A minibinder against the protein component of ribonuclease P

The surface covered by the binder in this study spanned helices, strands and loops of the ribonuclease P protein component from Erysipelothrix sp. Lysines and arginines lay there among polar, aliphatic and aromatic side chains.

Target sequence: MKKERRIKRADEFQGIIKKRNSELNSKFVIYHVPKQESYARVGVSVGKKLGNAVLRNKVKRQLRMMIQDIYQKSYSFDSVVIVRSKYFKSDYASNKQELNELFDYIEQRRYANAKIK

Starting sequence of the 94-residue helical minibinder: NLAQLELEEALRQMEGLMSDEESRQKFEMIIERAEEIAGAGDDFEEEDGDKAAREMGYENMYYSLAEILDSEEKKAALKEAMEQFKAAYDALQQ

Co-folded model of the target and the binder:
């Protein structure tokens, strides 16, 4: 995933989470705001309760790969993706499908009218 | 274990401010979400990312709970319970 598409600053995470616009499924929570650039930006979060540093870094790498593939579509929002514990009960392909479905749900429900403009 | 008891007391005080079962269910979801946010410190480029993540969790918890309370008296009680919660939670991280 391109470096410019990553959100890694704490104040940027906070700004998105503070809006409290979120959607979730059993694997993910996604906070979202309208994008600030011509491209959508994403921050990923794997909380310390979910595992040790090696495991968390593996999951973050997996998420970046999923998002790189999913972002071949253009999305209208910046996001923070928080992983939930049930992520570990499924394989990569299943998790990617559920992440993609949640991204598409947010776009259709919250941002479809913005594209008309 | 004293910090754990103080944490549980603060949580009981905050849960006691909920007026119905729907609010109590939201309370549980809000607490779980705040813990997920508070654990995000490794995701930031800042060296003090753990502290930043905890503060984001506390802020999210406070504003989310305040949003579902129905009186200024309850919001004031929430603020006091939040200070006890933060002190206890910070102590348990060390």
């Amino acid at each position: 995933m391109k470096k410019e598409r990553r959100i890694k600053r704490a104040d940027e995470f906070q700004g998105i989470i503070k809006k409290r616009n979120s959607e979730l499924n059993s694997k993910f929570v996604i906070y979202h705001v309208p994008k600030q650039e011509s491209y959508a930006r994403v921050g990923v979060s794997v909380g310390k309760k979910l595992g040790n540093a090696v495991l968390r870094n593996k999951v973050k790498r997996q998420l970046r790969m999923m998002i790189q593939d999913i972002y071949q579509k253009s999305y209208s929002f910046d996001s923070v993706v928080i992983v939930r514990s049930k992520y570990f009960k499924s394989d990569y392909a299943s998790n990617k499908q559920e992440l993609n479905e949640l991204f598409d749900y947010i776009e259709q429900r919250r941002y479809a009218n913005a594209k008309i403009k | 274990n004293l910090a754990q008891l103080e944490l549980e007391e603060a949580l009981r005080q905050m849960e006691g401010l909920m007026s119905d079962e729907e609010s109590r269910q939201k309370f549980e979801m809000i607490i779980e979400r705040a813990e997920e946010i508070a654990g995000a410190g490794d995701d930031f480029e800042e060296e003090d990312g753990d502290k930043a993540a905890r503060e984001m969790g506390y802020e999210n918890m406070y504003y989310s709970l305040a949003e579902i309370l129905d009186s200024e008296e309850k919001k004031a009680a929430l603020k006091e319970a939040m200070e006890q919660f933060k002190a206890a939670y910070d102590a348990l991280q060390q």

All complexes were predicted, and effects on binding were computed from their interfaces rather than measured. Each mutant was made from, and compared with, the best design so far, called the working design.

The first mutant changed binder aspartate 42 to phenylalanine, in the second helix, and was predicted to diminish binding. An aromatic ring replaced a negative charge, but neither the starting design nor the mutant could be placed reliably on the target, so contacts offered no explanation.

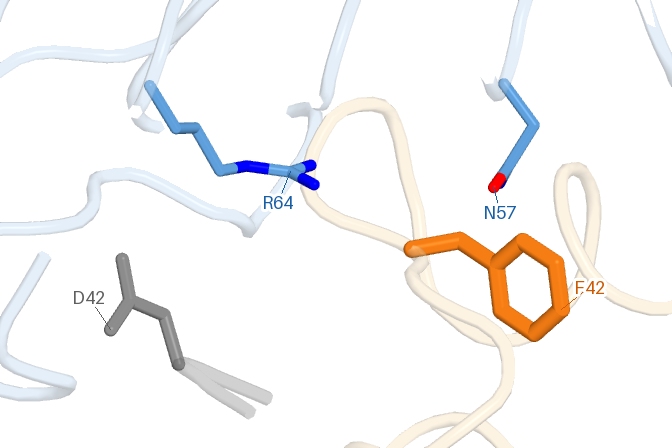
Aspartate 42 to phenylalanine near target Asn57 and Arg64, with the old binder overlaid on the new pose, the old side chain gray, the new one orange and target residues blue. Only one of the repeated predictions is pictured each time, with dashes for its possible hydrogen bonds; a bond that most other predictions lack is treated as absent in the text.

Changing glycine 39 to tryptophan in the second helix and glutamate 45 to glutamine in the following loop was also predicted to diminish binding. The pair added bulk and removed a charge, and the binder's position stayed uncertain.

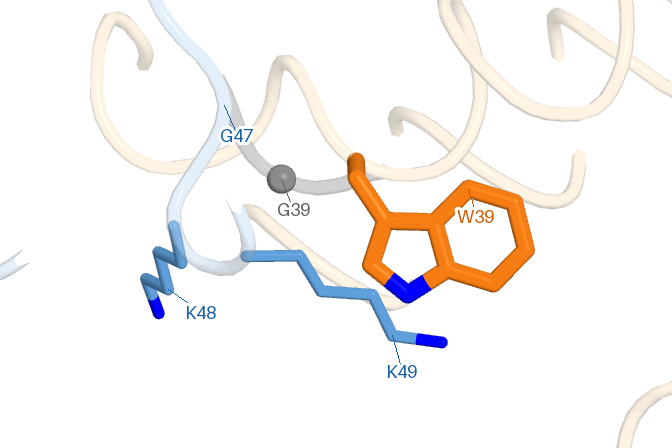
Glycine 39 to tryptophan, with target Gly47, Lys48 and Lys49.

Aspartate 43 to asparagine, at the end of the second helix, together with glutamate 45 to tyrosine, diminished predicted binding. Both acids became neutral, and no trustworthy arrangement emerged.

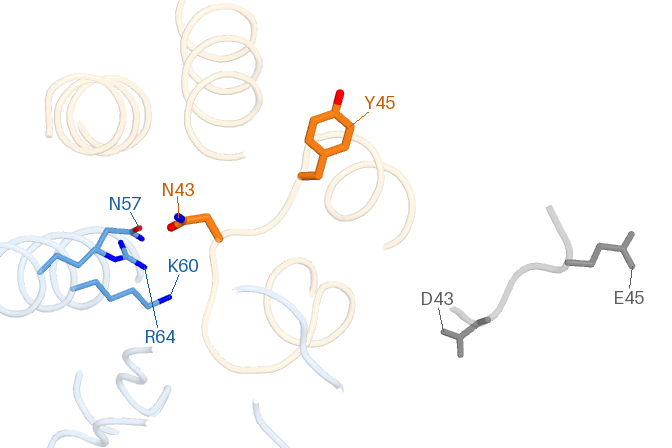
Aspartate 43 to asparagine and glutamate 45 to tyrosine, overlaid in the new pose near target Asn57, Lys60 and Arg64.

Glutamate 45 to threonine with asparagine 60 to arginine, in the third helix, was expected to diminish binding. A more positive binder might suit a basic target less well, but the docking was too doubtful to confirm this.

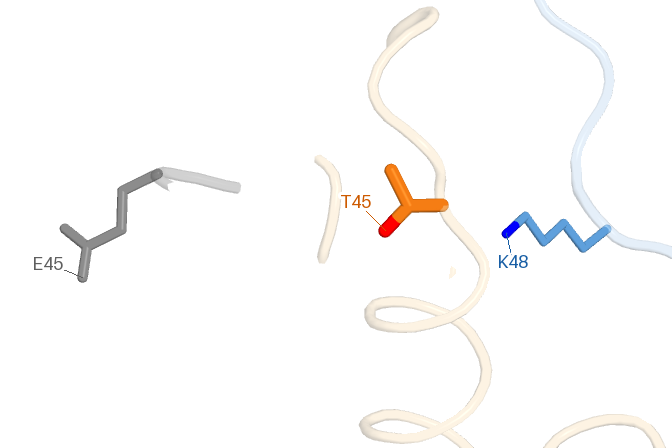
Glutamate 45 to threonine, overlaid in the new pose near target Lys48.

With glutamate 32 to lysine in the second helix and phenylalanine 44 to tyrosine in the loop, modelled binding again diminished. The reversed charge and added hydroxyl left the binding mode unresolved.

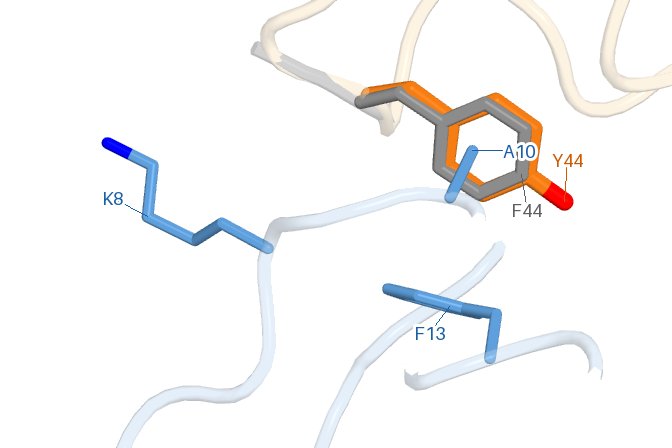
Phenylalanine 44 to tyrosine, with target Lys8, Ala10 and Phe13.

Methionine 56 to tryptophan, in the third helix, was predicted to diminish binding. A broad, rigid ring replaced a flexible chain, still without a dependable fit to interpret.

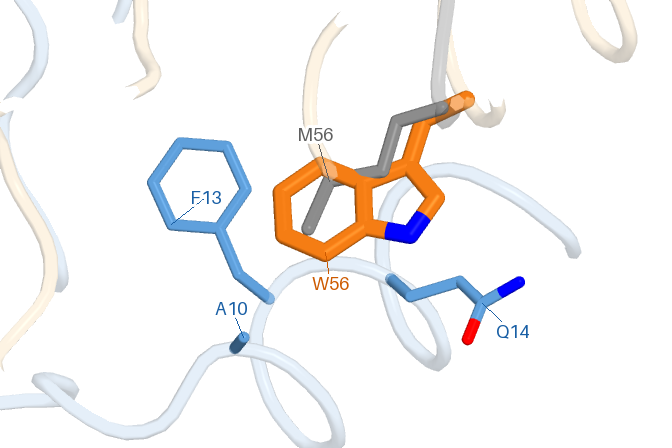
Methionine 56 to tryptophan, with target Ala10, Phe13 and Gln14.

Arginine 33 to isoleucine in the second helix, paired with phenylalanine 44 to glutamine, diminished computed binding. The helix lost a charge and the loop a ring, but their partners on the target could not be assigned.

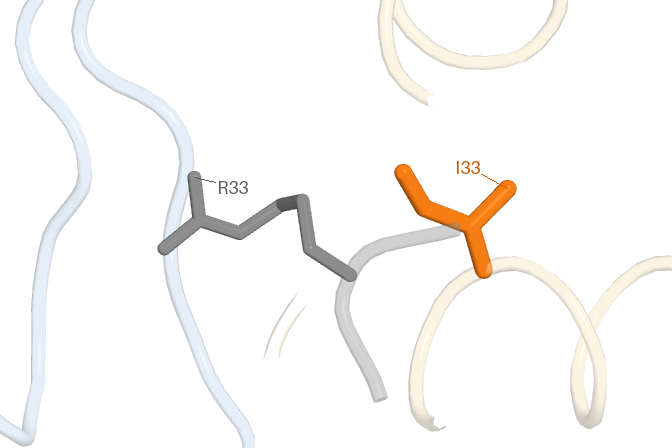
Arginine 33 to isoleucine, overlaid in the new pose, with no target residue near enough to draw.

Methionine 56 to isoleucine and tyrosine 63 to histidine, both in the third helix, were predicted to boost binding greatly. The binder now took up a well-defined position. Its Ile56 lay against target Ala10, Phe13, Gln14 and Ile17, while its His63 only grazed target Arg20. A compact, branched side chain plausibly suited this largely nonpolar helical face better than methionine or tryptophan, although removing Tyr63 may also have mattered. Both changes entered the working design.

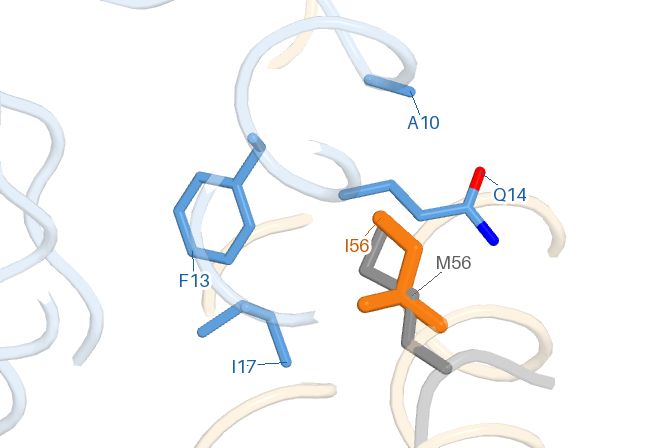
Methionine 56 to isoleucine, with target Ala10, Phe13, Gln14 and Ile17.

Phenylalanine 44 to tyrosine, now made alone, sharply diminished predicted binding. Either ring rested on target Ala10 and Phe13, so the hydroxyl may have been costly to bury in nonpolar surroundings. Elsewhere, binder Glu35 traded hydrogen bonds to the backbone of target Lys48 and Lys49 for a salt bridge with Lys49, and other hydrogen bonds formed. These mixed shifts did not readily explain so large a loss, and Phe44 stayed.

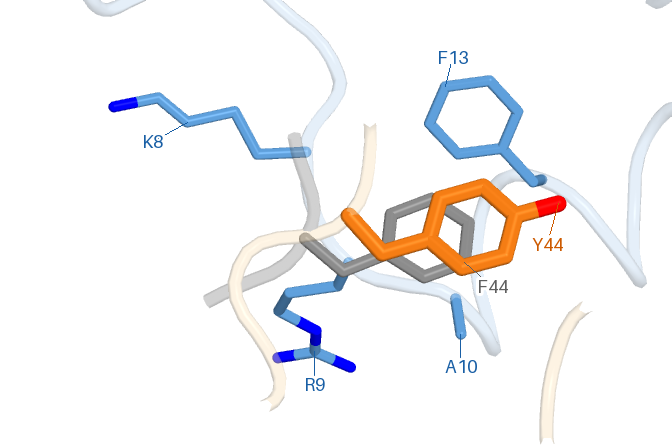
Phenylalanine 44 to tyrosine, with target Lys8, Arg9, Ala10 and Phe13.

Asparagine 60 to phenylalanine was predicted to boost binding. The asparagine had touched target Ile17, whereas the ring reached both Ile17 and Arg20. An aromatic face can cover an aliphatic side chain and lie along an arginine, which probably contributed. Binder Gly39 also gained a backbone hydrogen bond to target Ser45, though binder Ile56 lost touch with Ile17. Phe60 was carried forward.

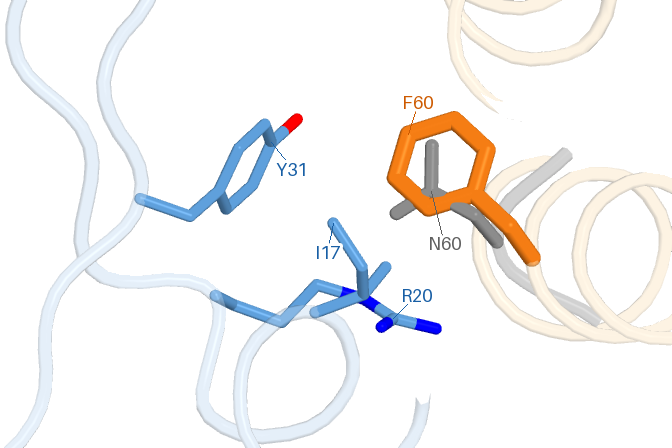
Asparagine 60 to phenylalanine, with target Ile17, Arg20 and Tyr31.

On changing aspartate 42 to tyrosine, modelled binding diminished. The aspartate had formed salt bridges with target Arg56 and Lys60. The tyrosine instead settled against target Phe13, Ile17 and Ser45, and the binder shifted. The new packing apparently failed to repay the lost charge pairing, and Asp42 was retained.

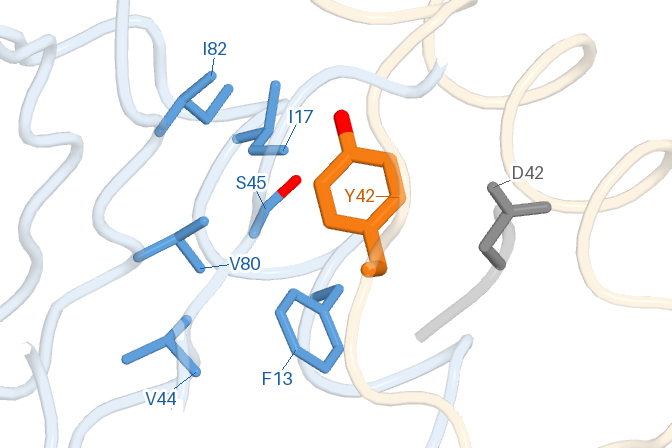
Aspartate 42 to tyrosine, overlaid in the new pose near target Phe13, Ile17, Ser45 and Ile82.

Glycine 39 to phenylalanine with glutamate 45 to aspartate was predicted to diminish binding severely. The glycine backbone had hydrogen-bonded to target Ser45 and Lys60, whereas the phenylalanine leaned on target Gly47 and Lys48. Binder Ile37 and Ala40 also lost their backbone bonds to Ser45. The shorter acid at 45 kept its backbone bond with target Lys8 but packed against that residue instead of Arg9. Bulk at 39 may have hindered the helix's close approach, though neither change was tested alone.

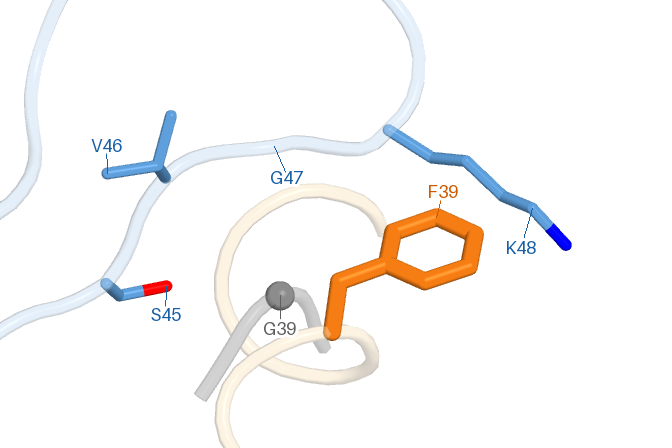
Glycine 39 to phenylalanine, with target Ser45, Val46, Gly47 and Lys48.

Arginine 33 to glutamine and alanine 40 to methionine, both in the second helix, boosted predicted binding. Position 33 exchanged packing against target Val29 for a hydrogen bond to Tyr31. The alanine had touched target Phe13 and Ser45, and methionine extended this to Ile17 and Ile82 while giving up the backbone bond to Ser45. Binder Glu32 and Glu36 gained salt bridges with target Arg84, as did binder Glu35 with target Lys49. Fuller hydrophobic coverage and better charge pairing could both have helped, and the two changes joined the working design together.

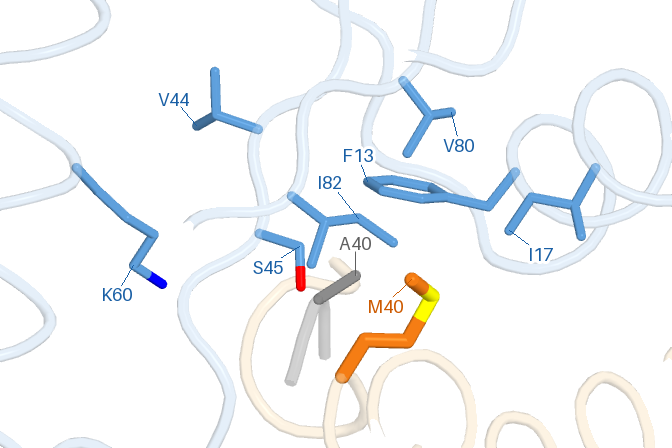
Alanine 40 to methionine, with target Phe13, Ile17, Ser45 and Ile82 among the surrounding residues.

Phenylalanine 44 to tryptophan with glutamate 46 to methionine, both in the loop, was expected to diminish binding greatly. The larger ring added target Gln14 to its contacts with Ala10 and Phe13. Methionine removed a like-charge approach to target Asp11, but lost the glutamate's packing against Arg9 and its hydrogen bond to the Ala10 backbone. Between them, binder Glu45 lost its backbone bond with target Lys8, suggesting that the pair had loosened the loop.

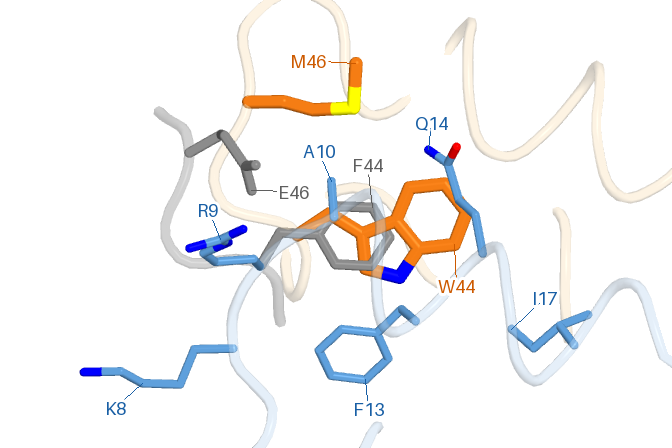
Phenylalanine 44 to tryptophan and glutamate 46 to methionine, with target Lys8, Arg9, Ala10, Phe13 and Gln14.

Glycine 39 to serine, with glutamate 59 to asparagine in the third helix, left predicted binding essentially unchanged. Serine preserved the backbone-to-backbone hydrogen bond that Gly39 by then made with target Lys48. Asparagine merely brushed target Gln14, to which the glutamate had hydrogen-bonded, so that bond may have counted for little. Neither change was kept.

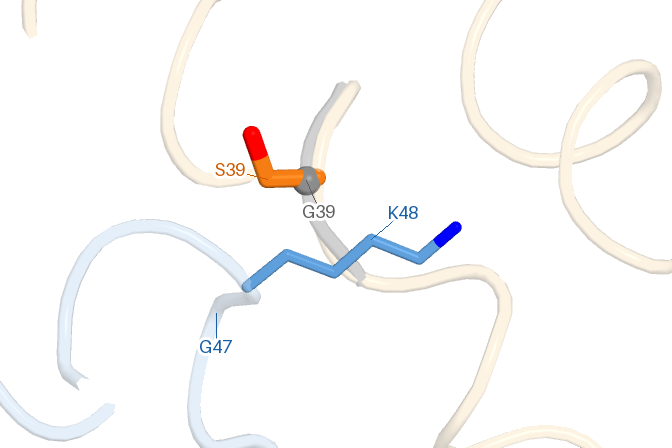
Glycine 39 to serine, with target Gly47 and Lys48.

Glutamate 45 to leucine with phenylalanine 60 to histidine was predicted to diminish binding steeply. Leucine kept the backbone bond and packing with target Lys8 but lost contact with Arg9. Histidine lay against target Arg20 and Tyr31, as phenylalanine had, and hydrogen-bonded to Tyr31, while binder Gln33 lost its own bond to that residue. Removing an acid beside basic residues, making the ring more polar, or both could have been responsible.

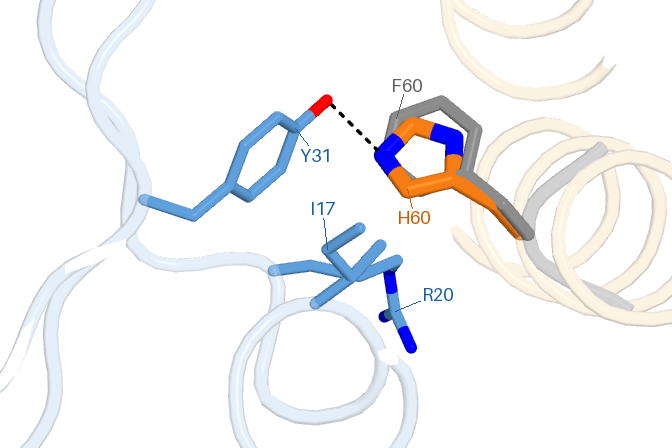
Phenylalanine 60 to histidine, with target Ile17, Arg20 and Tyr31.

The best design overall carried Gln33, Met40, Ile56, Phe60 and His63. It had a confidently modelled interface and was predicted to bind far better than the start.

Final sequence: NLAQLELEEALRQMEGLMSDEESRQKFEMIIEQAEEIAGMGDDFEEEDGDKAAREIGYEFMYHSLAEILDSEEKKAALKEAMEQFKAAYDALQQ

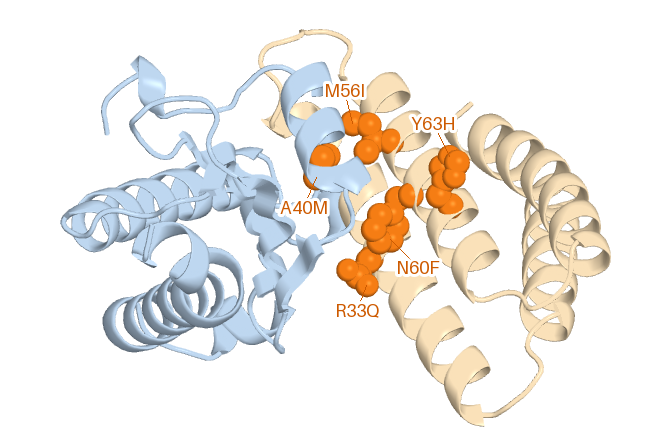
The whole final complex, with the target pale blue, the binder pale orange and side chains that differ from the start as orange spheres.

The predictions favored a hydrophobic center bordered by acids. Binder Ile37, Met40, Phe44 and Ile56 covered the patch formed by target Ala10, Phe13, Ile17 and Ile82. Beside it, the nonpolar ring of binder Phe60 met target Arg20 and Tyr31, and the amide of binder Gln33 supplied a hydrogen bond. Among the binder's acids, Glu32 and Glu36 paired with target Arg84, Glu35 with Lys49, Asp42 with Lys48 and Arg56, Asp43 with Lys60, Asp50 with Lys48, and Glu67 with Arg20. The models also favored a small residue at binder position 39 and glutamates at 45 and 46, holding the loop against target Lys8 through Ala10. They argued against an aromatic residue at binder position 42, tyrosine at 44 and, without a reliable structure, tryptophan at 56. Bulk at 39, tryptophan at 44, replacement of the loop glutamates and histidine at 60 also looked best avoided, though that evidence came only from paired changes.